# Reading the interface of a minibinder for aldose 1-epimerase

The surface covered by this binder, on an aldose 1-epimerase from Sphingomonadaceae, consisted mostly of loops and adjoining strands, with nonpolar side chains lying among histidines and charged residues. A helical minibinder of 67 residues lay across it.

Target sequence: MIQLRSGSSEATLLPHLGGSIGGFWVDGRAILRPAPQNTASPLDAACFPLVPYANRIAGGRFSFAGEDYALPRNVAGFEHPIHGLGWIMPWVVKTQENDRAILACMHSADEHWPWDWSATQTFVLEDGALQVTLEVTNHSGRAMPCGLGQHPYFVRDPGASLTFAASGVWINEDTIPSTTAPADAFGAFVQGAVPDPASLTDNCWFGWQGTAAWDGRVVLSSSDSRFLHVFAPPGEDSICLEPTSQMPNAFNQPDFAAAGGTVVEPGDSMSLGMTIRVHPA

Starting binder sequence: MSLKEDIQELIDQYDRVFKAYLKMFETKDFTPEELEEFVESFFNSVYAFLINLEKIIDKHIEIAKKQ

Predicted complex (target, then binder):
């Protein structure tokens, strides 16, 4: 476990557990859901990285650059491979200072992803703000499809309001995007709305403007993200507000680029930044 | 899924995890402090494997009690 401190703010990192965030506190108040003492899954952590793809690949199948690919399931309990590999792999501590750290992860091509890649996460803690930059580099001799994201779990107090602007939202069939709806299909989030505590929201907004306000004083921002995924399970005390470069199942969409699929050429890199800032009352 | 299948999926997942540690170890010269952190990280992953194995076993005990 890594401890970061800056002023009244604290964050913890779990390099062995997908390079995840263990918690983020400001003035002793949890902003992200703290990981339990004996956390064994990134799904119980405060945030995990999404690399080299975000969310599900339907059936584990896609075509790219004239080749067909079939990926096995990567995590027990999920029908489709989900969220790439970085979240279920250990990360090495490259650097650590009192208020920042760099974690790194390497993948050799295998049946789960047939490209060689490496990734870094750069964590910078300021008083009242946590910045995370995820970067992936293609070490293969051929282009790879890619998408990036972060999966933060915000503390969800009753009545907490969510505010963000987007062009629309994807509606799923069996967890895979199928059709679109107006951006207010689950509430008028552009004016601020409380996500329905009685029903599941698990949907990707497209054309996201790159900022979301949560619970009055918490602001999530990501200039590199065109998508915001909202995961709000009923009866839970957390909500996920996930900045992503791609929609779910992007590699199978008719318009790969519009879906947020990115082509990373040999030796090239792709990045996604996320900032969580807590404003004074 | 059967107990055997659930255990095999967990084994396959952690085989990838442990191979990743081996590759990192082979490709880096560690200071004593870095080696200590690396070994602690490896041990935490072994602990996570055991916790997840216990969860799988508990799941199948509950299934068997319902039959």
């Amino acid at each position: 476990m890594i401890q970061l401190r800056s002023g009244s703010s604290e964050a913890t990192l779990l390099p062995h557990l997908g390079g995840s965030i263990g918690g983020f506190w400001v003035d002793g108040r949890a902003i992200l859901r703290p990981a339990p003492q004996n956390t064994a899954s990134p799904l119980d952590a405060a945030c995990f990285p999404l690399v080299p793809y975000a969310n599900r690949i339907a059936g584990g199948r896609f075509s790219f650059a004239g080749e067909d690919y079939a990926l096995p399931r990567n995590v027990a309990g999920f029908e489709h491979p989900i969220h790439g590999l970085g979240w279920i792999m250990p990360w090495v501590v490259k650097t650590q200072e009192n208020d920042r750290a760099i974690l790194a992860c390497m993948h050799s091509a295998d049946e789960h992803w047939p490209w060689d890649w490496s990734a870094t996460q750069t964590f910078v803690l300021e008083d009242g703000a946590l910045q995370v930059t995820l970067e992936v580099t293609n070490h293969s001799g051929r282009a790879m499809p890619c998408g990036l994201g972060q999966h933060p779990y915000f503390v969800r107090d009753p009545g907490a309001s969510l505010t963000f602007a987007a062009s629309g939202v994807w509606i799923n069939e069996d967890t895979i995007p199928s059709t679109t709806a107006p951006a207010d299909a689950f509430g008028a989030f552009v004016q601020g709305a409380v996500p329905d505590p009685a029903s599941l929201t698990d949907n990707c907004w497209f054309g996201w403007q790159g900022t979301a306000a949560w619970d009055g004083r918490v602001v999530l921002s990501s200039s590199d993200s065109r998508f915001l995924h909202v995961f709000a399970p009923p009866g839970e005390d957390s909500i996920c507000l996930e900045p992503t470069s791609q929609m779910p199942n992007a590699f199978n969409q008719p318009d790969f680029a519009a879906a947020g699929g990115t082509v990373v050429e040999p030796g090239d890199s792709m990045s996604l930044g996320m900032t969580i800032r807590v404003h004074p009352a | 899924m059967s107990l055997k299948e659930d255990i095999q999926e967990l084994i396959d997942q952690y085989d990838r995890v442990f191979k990743a540690y081996l590759k990192m170890f082979e490709t880096k010269d560690f200071t004593p402090e870095e080696l200590e952190e690396f070994v602690e990280s490896f041990f935490n992953s072994v602990y996570a494997f055991l916790i997840n194995l216990e969860k799988i076993i508990d799941k199948h005990i509950e299934i068997a009690k319902k039959q």

All structures and outcomes here were predicted rather than measured, and real binding may differ.

On the binder's first helix, Val17, Ala20, Tyr21 and Met24 gathered around target Pro90, while Glu9 formed a salt bridge with target Arg73 and Arg16 met target His112. The second helix ran past target His16 and Ala40. Each variant was compared with the baseline, meaning the best design up to that point.

## 1. Asparagine 52 to aspartate

In predicted binding, the asparagine 52 to aspartate variant underperformed the baseline. Asn52, on the binder's second helix, had hydrogen-bonded to the backbone of target Ala40, whereas the variant could not be placed reliably. Aspartate has a similar shape but lacks the amide's hydrogen-bond donor, which may explain the decline. Asn52 stayed.

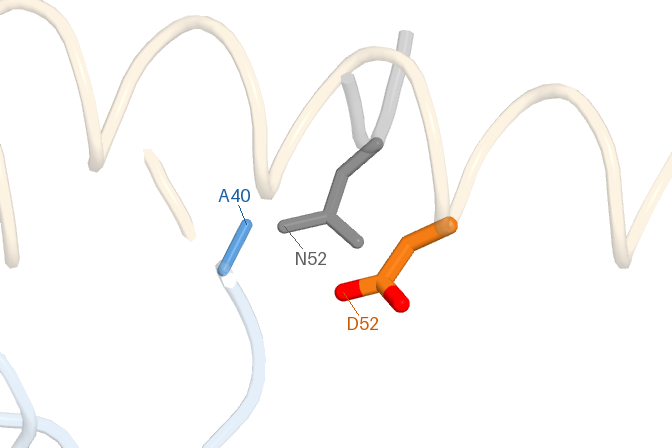
Asparagine 52 to aspartate beside target Ala40, with the old side chain in gray, the new one in orange and the target in blue. In every panel, a dashed line is a polar contact in that particular model; the text follows the consensus of the predictions, so the two can differ.

## 2. Asparagine 44 to aspartate

Changing asparagine 44 to aspartate was predicted to make a far better binder. This second-helix residue rested against target His16 both before and after, so the contacts alone did not explain the gain. One possibility is that a negative charge suits the histidine ring, which can donate hydrogen bonds and sometimes carries a positive charge. This variant became the baseline.

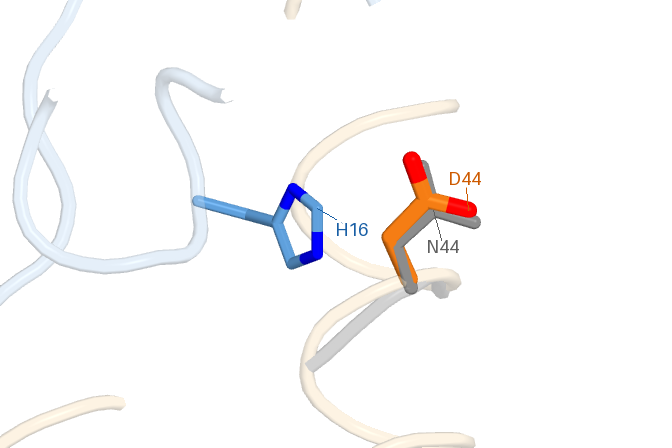
Asparagine 44 to aspartate beside target His16.

## 3. Arginine 16 to proline and asparagine 52 to histidine

This variant combined arginine 16 to proline with asparagine 52 to histidine, and the computed effect on binding was strongly destabilizing. Binder Arg16 had leaned on target His112 and hydrogen-bonded to it, while Asn52 had bonded to the backbone of target Ala40. No dependable arrangement emerged afterward. Proline may have distorted the first helix, and histidine may have fitted poorly, but their effects could not be separated. Neither was kept.

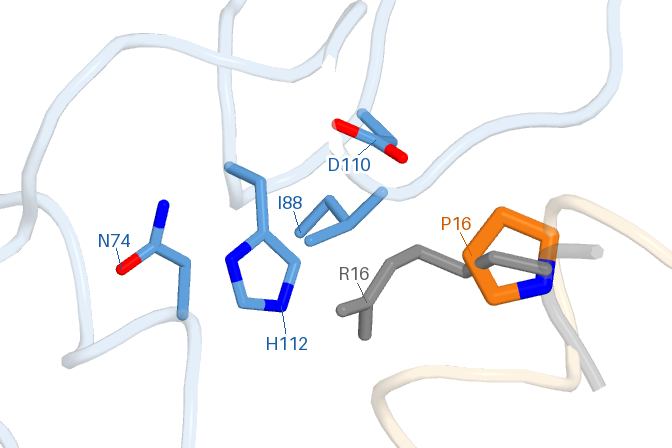
Arginine 16 to proline, overlaid on the earlier design's pose, with target Asn74, Ile88, Asp110 and His112.

## 4. Tyrosine 21 to leucine and alanine 48 to glycine

With tyrosine 21 to leucine and alanine 48 to glycine, modelled binding fell far below the baseline. Binder Tyr21 had covered target Pro90, and binder Ala48 had sat against target Ala40; the variant's placement was uncertain. Aromatic rings stack well on proline, and glycine tends to loosen helices, so either mutation could have been costly. Both were dropped.

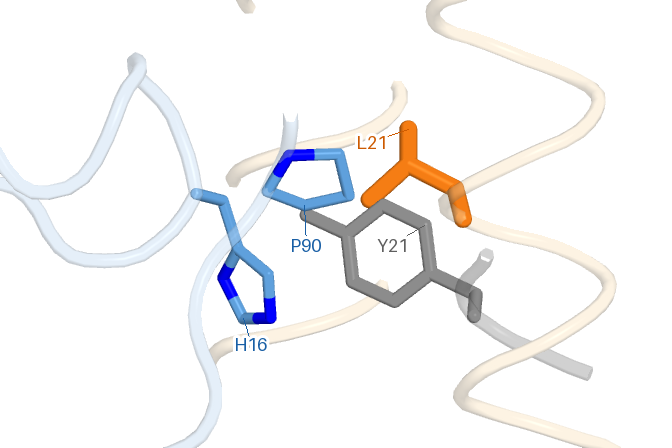
Tyrosine 21 to leucine with target His16 and Pro90.

## 5. Aspartate 44 to serine

Mutating aspartate 44 to serine was expected to leave a poorer binder. Serine still lay against target His16, as aspartate had, but it is shorter and uncharged. This suggested that touching the histidine was only part of what aspartate offered. The binder kept Asp44.

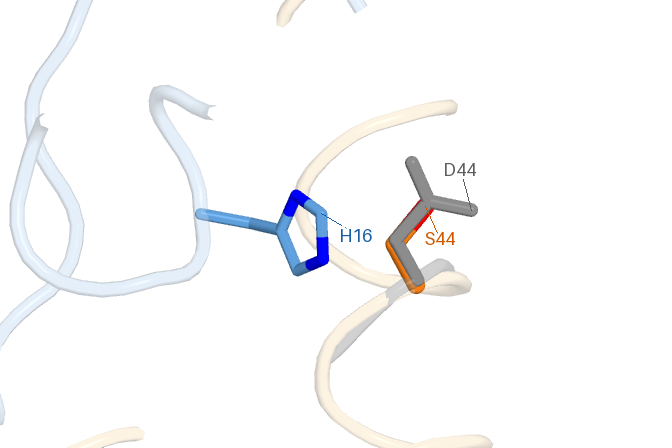
Aspartate 44 to serine beside target His16.

## 6. Aspartate 44 to threonine

For aspartate 44 to threonine, the prediction was a large destabilization of binding. Where aspartate had met target His16, no contact could now be assigned with confidence. Threonine lacks the charge, and its branching near the backbone is unfavorable in helices, which perhaps added to the cost. The baseline stood.

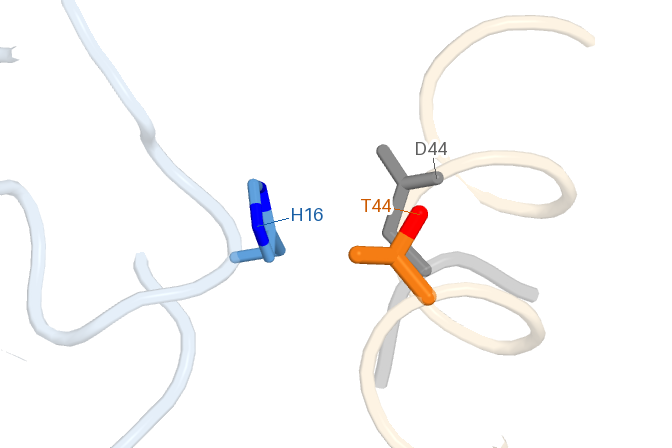
Aspartate 44 to threonine beside target His16.

## 7. Aspartate 44 to glycine

The aspartate 44 to glycine variant trailed the baseline by a wide margin in predicted binding. Without a side chain, the position only grazed target His16. Lost charge, lost contact and a more flexible helix could all have contributed. Aspartate again stayed.

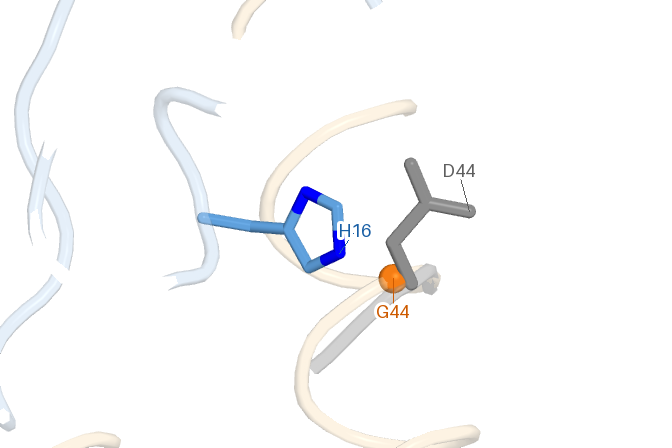
Aspartate 44 to glycine beside target His16.

## 8. Glutamine 13 to arginine and lysine 55 to aspartate

Together, glutamine 13 to arginine and lysine 55 to aspartate were predicted to give a much poorer binder. Gln13, on the binder's first helix, had made no consistent target contact, and Lys55, on the second, had only brushed the target's own Asp44. The variant found no convincing position, a result those sparse contacts did little to explain. Repulsion between the new aspartate and target Asp44 was possible, but neither mutation was tested alone. Both were discarded.

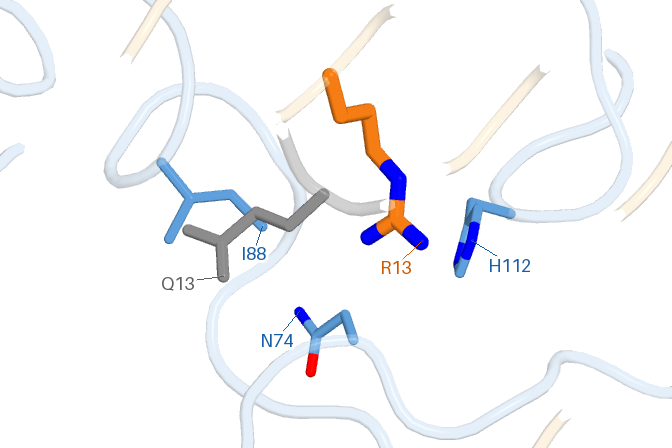
Glutamine 13 to arginine with target Asn74, Ile88 and His112.

## 9. Arginine 16 to histidine

The mutation here was arginine 16 to histidine, computed to be strongly destabilizing for binding. Arginine had lain along target His112 and hydrogen-bonded to it, while the histidine variant could not be positioned with confidence. Being shorter and mostly neutral, histidine probably could not reproduce arginine's reach and bonding. Binder Arg16 was retained.

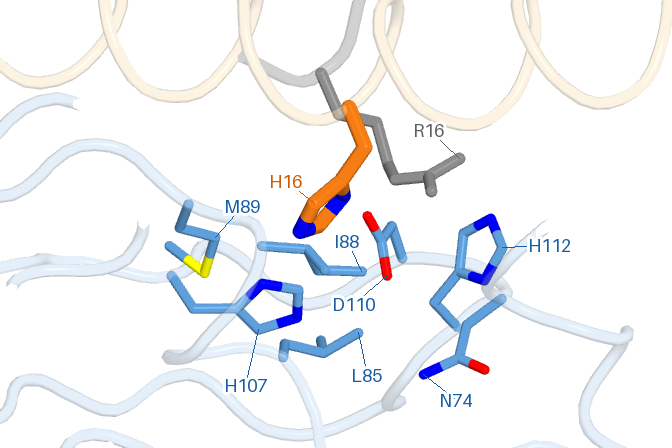
Arginine 16 to histidine among target residues including Ile88, Met89, Asp110 and His112.

## 10. Glutamate 34 to leucine

In modelled binding, the glutamate 34 to leucine variant outperformed the baseline. Glu34, on the binder's second helix, had made only glancing contact with target Lys94. Leucine instead settled against target Val93, on a strand. Covering this nonpolar side chain was plausibly worth more than a marginal encounter between opposite charges. Leu34 joined Asp44 in the new baseline.

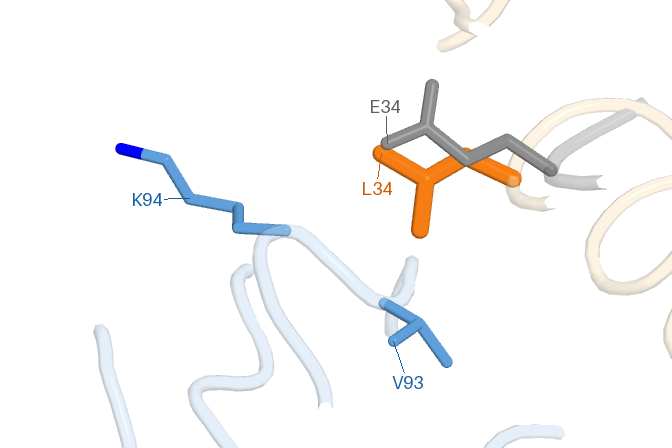
Glutamate 34 to leucine with target Val93 and Lys94.

## 11. Aspartate 44 to glutamate

Changing aspartate 44 to glutamate was predicted to leave binding essentially unchanged. The longer side chain stayed against target His16 and added hydrogen bonds to it and to the backbone of target Met1. Those bonds brought no clear benefit, perhaps because ordering a flexible side chain has a cost. The result fitted a preference for negative charge here, and the baseline kept Asp44.

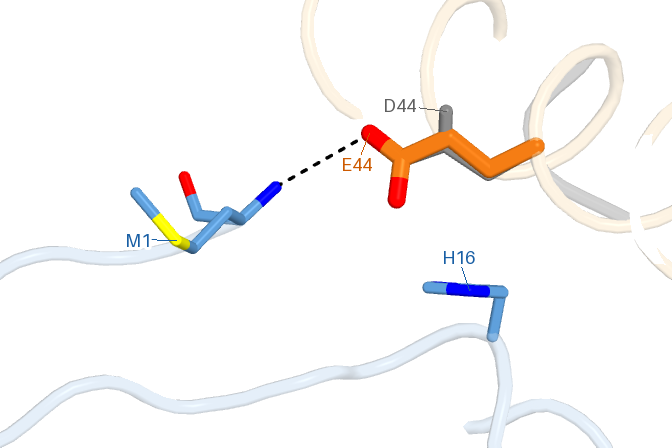
Aspartate 44 to glutamate with target Met1 and His16.

## 12. Leucine 34 to glycine and glutamate 37 to leucine

This variant paired leucine 34 to glycine with glutamate 37 to leucine, and the predicted effect on binding was destabilizing. Binder position 34 lost its hold on target Val93. Position 37, also on the second helix, still met Val93 but no longer reached target Ile2, and binder Met24 parted from target Trp91. Reduced packing was a plausible cause, though neither mutation could be singled out. The baseline was unchanged.

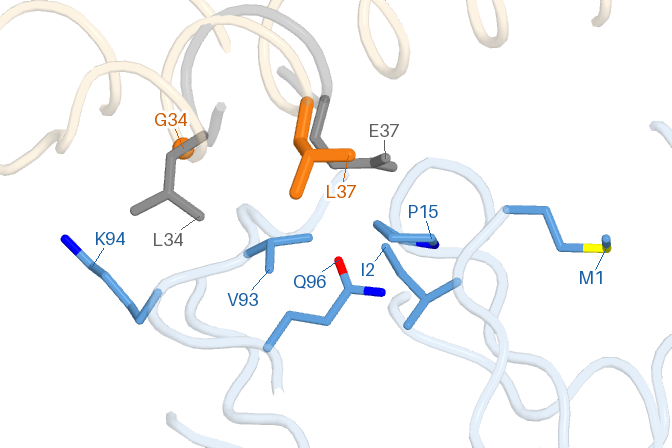
Leucine 34 to glycine and glutamate 37 to leucine, with target residues including Ile2, Val93 and Lys94.

## 13. Lysine 28 to phenylalanine and phenylalanine 38 to asparagine

With lysine 28 to phenylalanine and phenylalanine 38 to asparagine, computed binding surpassed the baseline. Lys28, in the binder's loop, had touched target Val92 while holding its positive charge near target Lys94. Phenylalanine removed that pairing of like charges and spread across target Val92, Lys94, Ala104 and Met106. On the second helix, Asn38 preserved the old contact with target Val92, reached Val93 and hydrogen-bonded to its backbone.

Elsewhere, binder Gln13 gained a hydrogen bond to the backbone of target Ile88, Arg16 reached target Met89 and Tyr21 reached target Val92, although Met24 lost target Trp91. Relieved repulsion, broader packing and backbone bonding may each have helped, so the credit belonged to the pair. Both mutations entered the baseline.

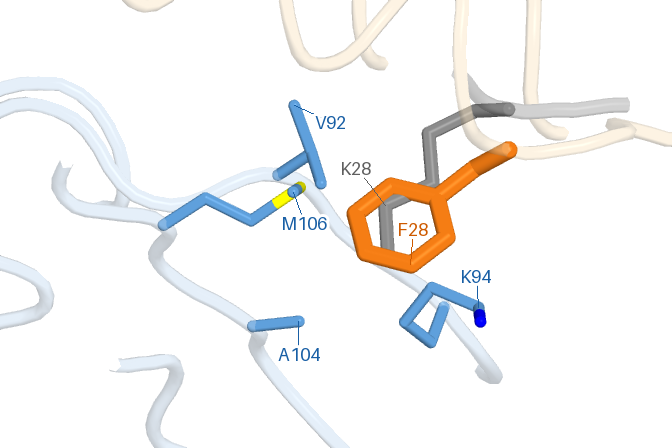
Lysine 28 to phenylalanine with target Val92, Lys94, Ala104 and Met106.

## 14. Glutamine 13 to phenylalanine

Glutamine 13 to phenylalanine was expected to leave the binder about as good as the baseline. The hydrogen bond to the backbone of target Ile88 gave way to nonpolar contact with the same residue, and binder Val17 picked up target Met89. The gains and the loss apparently balanced, and Gln13 remained.

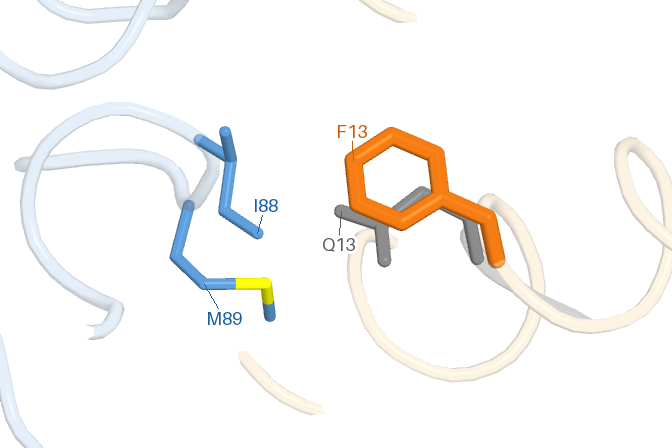
Glutamine 13 to phenylalanine with target Ile88 and Met89.

## What this target wants from a binder

The best design was variant 13, which carried lysine 28 to phenylalanine, glutamate 34 to leucine, phenylalanine 38 to asparagine and asparagine 44 to aspartate. Its predicted binding was far better than that of the start, and its interface was modelled with confidence.

Final binder sequence: MSLKEDIQELIDQYDRVFKAYLKMFETFDFTPELLEENVESFFDSVYAFLINLEKIIDKHIEIAKKQ

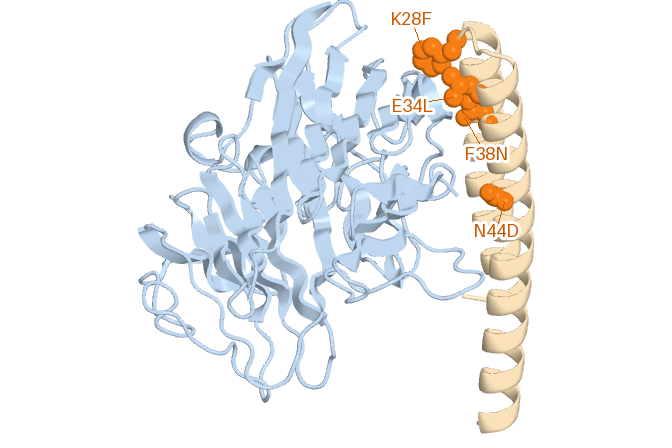
The whole final complex, with the target in pale blue, the binder in pale orange and the side chains that differ from the start as orange spheres.

The predictions favored an acidic side chain at binder position 44, facing target His16, with aspartate and glutamate performing alike. Along the target strand bearing Val92 and Val93, they favored nonpolar leucine at binder position 34 and the combination of aromatic Phe28 with hydrogen-bonding Asn38. They also favored keeping the binder's long Arg16 against target His112 and its Asn52 amide at the backbone of target Ala40. Binder Val17, Ala20, Tyr21 and Met24 still surrounded target Pro90, while position 13 accepted either glutamine or phenylalanine.

In the binder, the predictions argued against small neutral residues at position 44, histidine at 16 and aspartate at 52. More tentatively, because the evidence came largely from paired mutations, they discouraged putting proline or glycine in the contacting helices and placing like charges next to target Lys94 or target Asp44.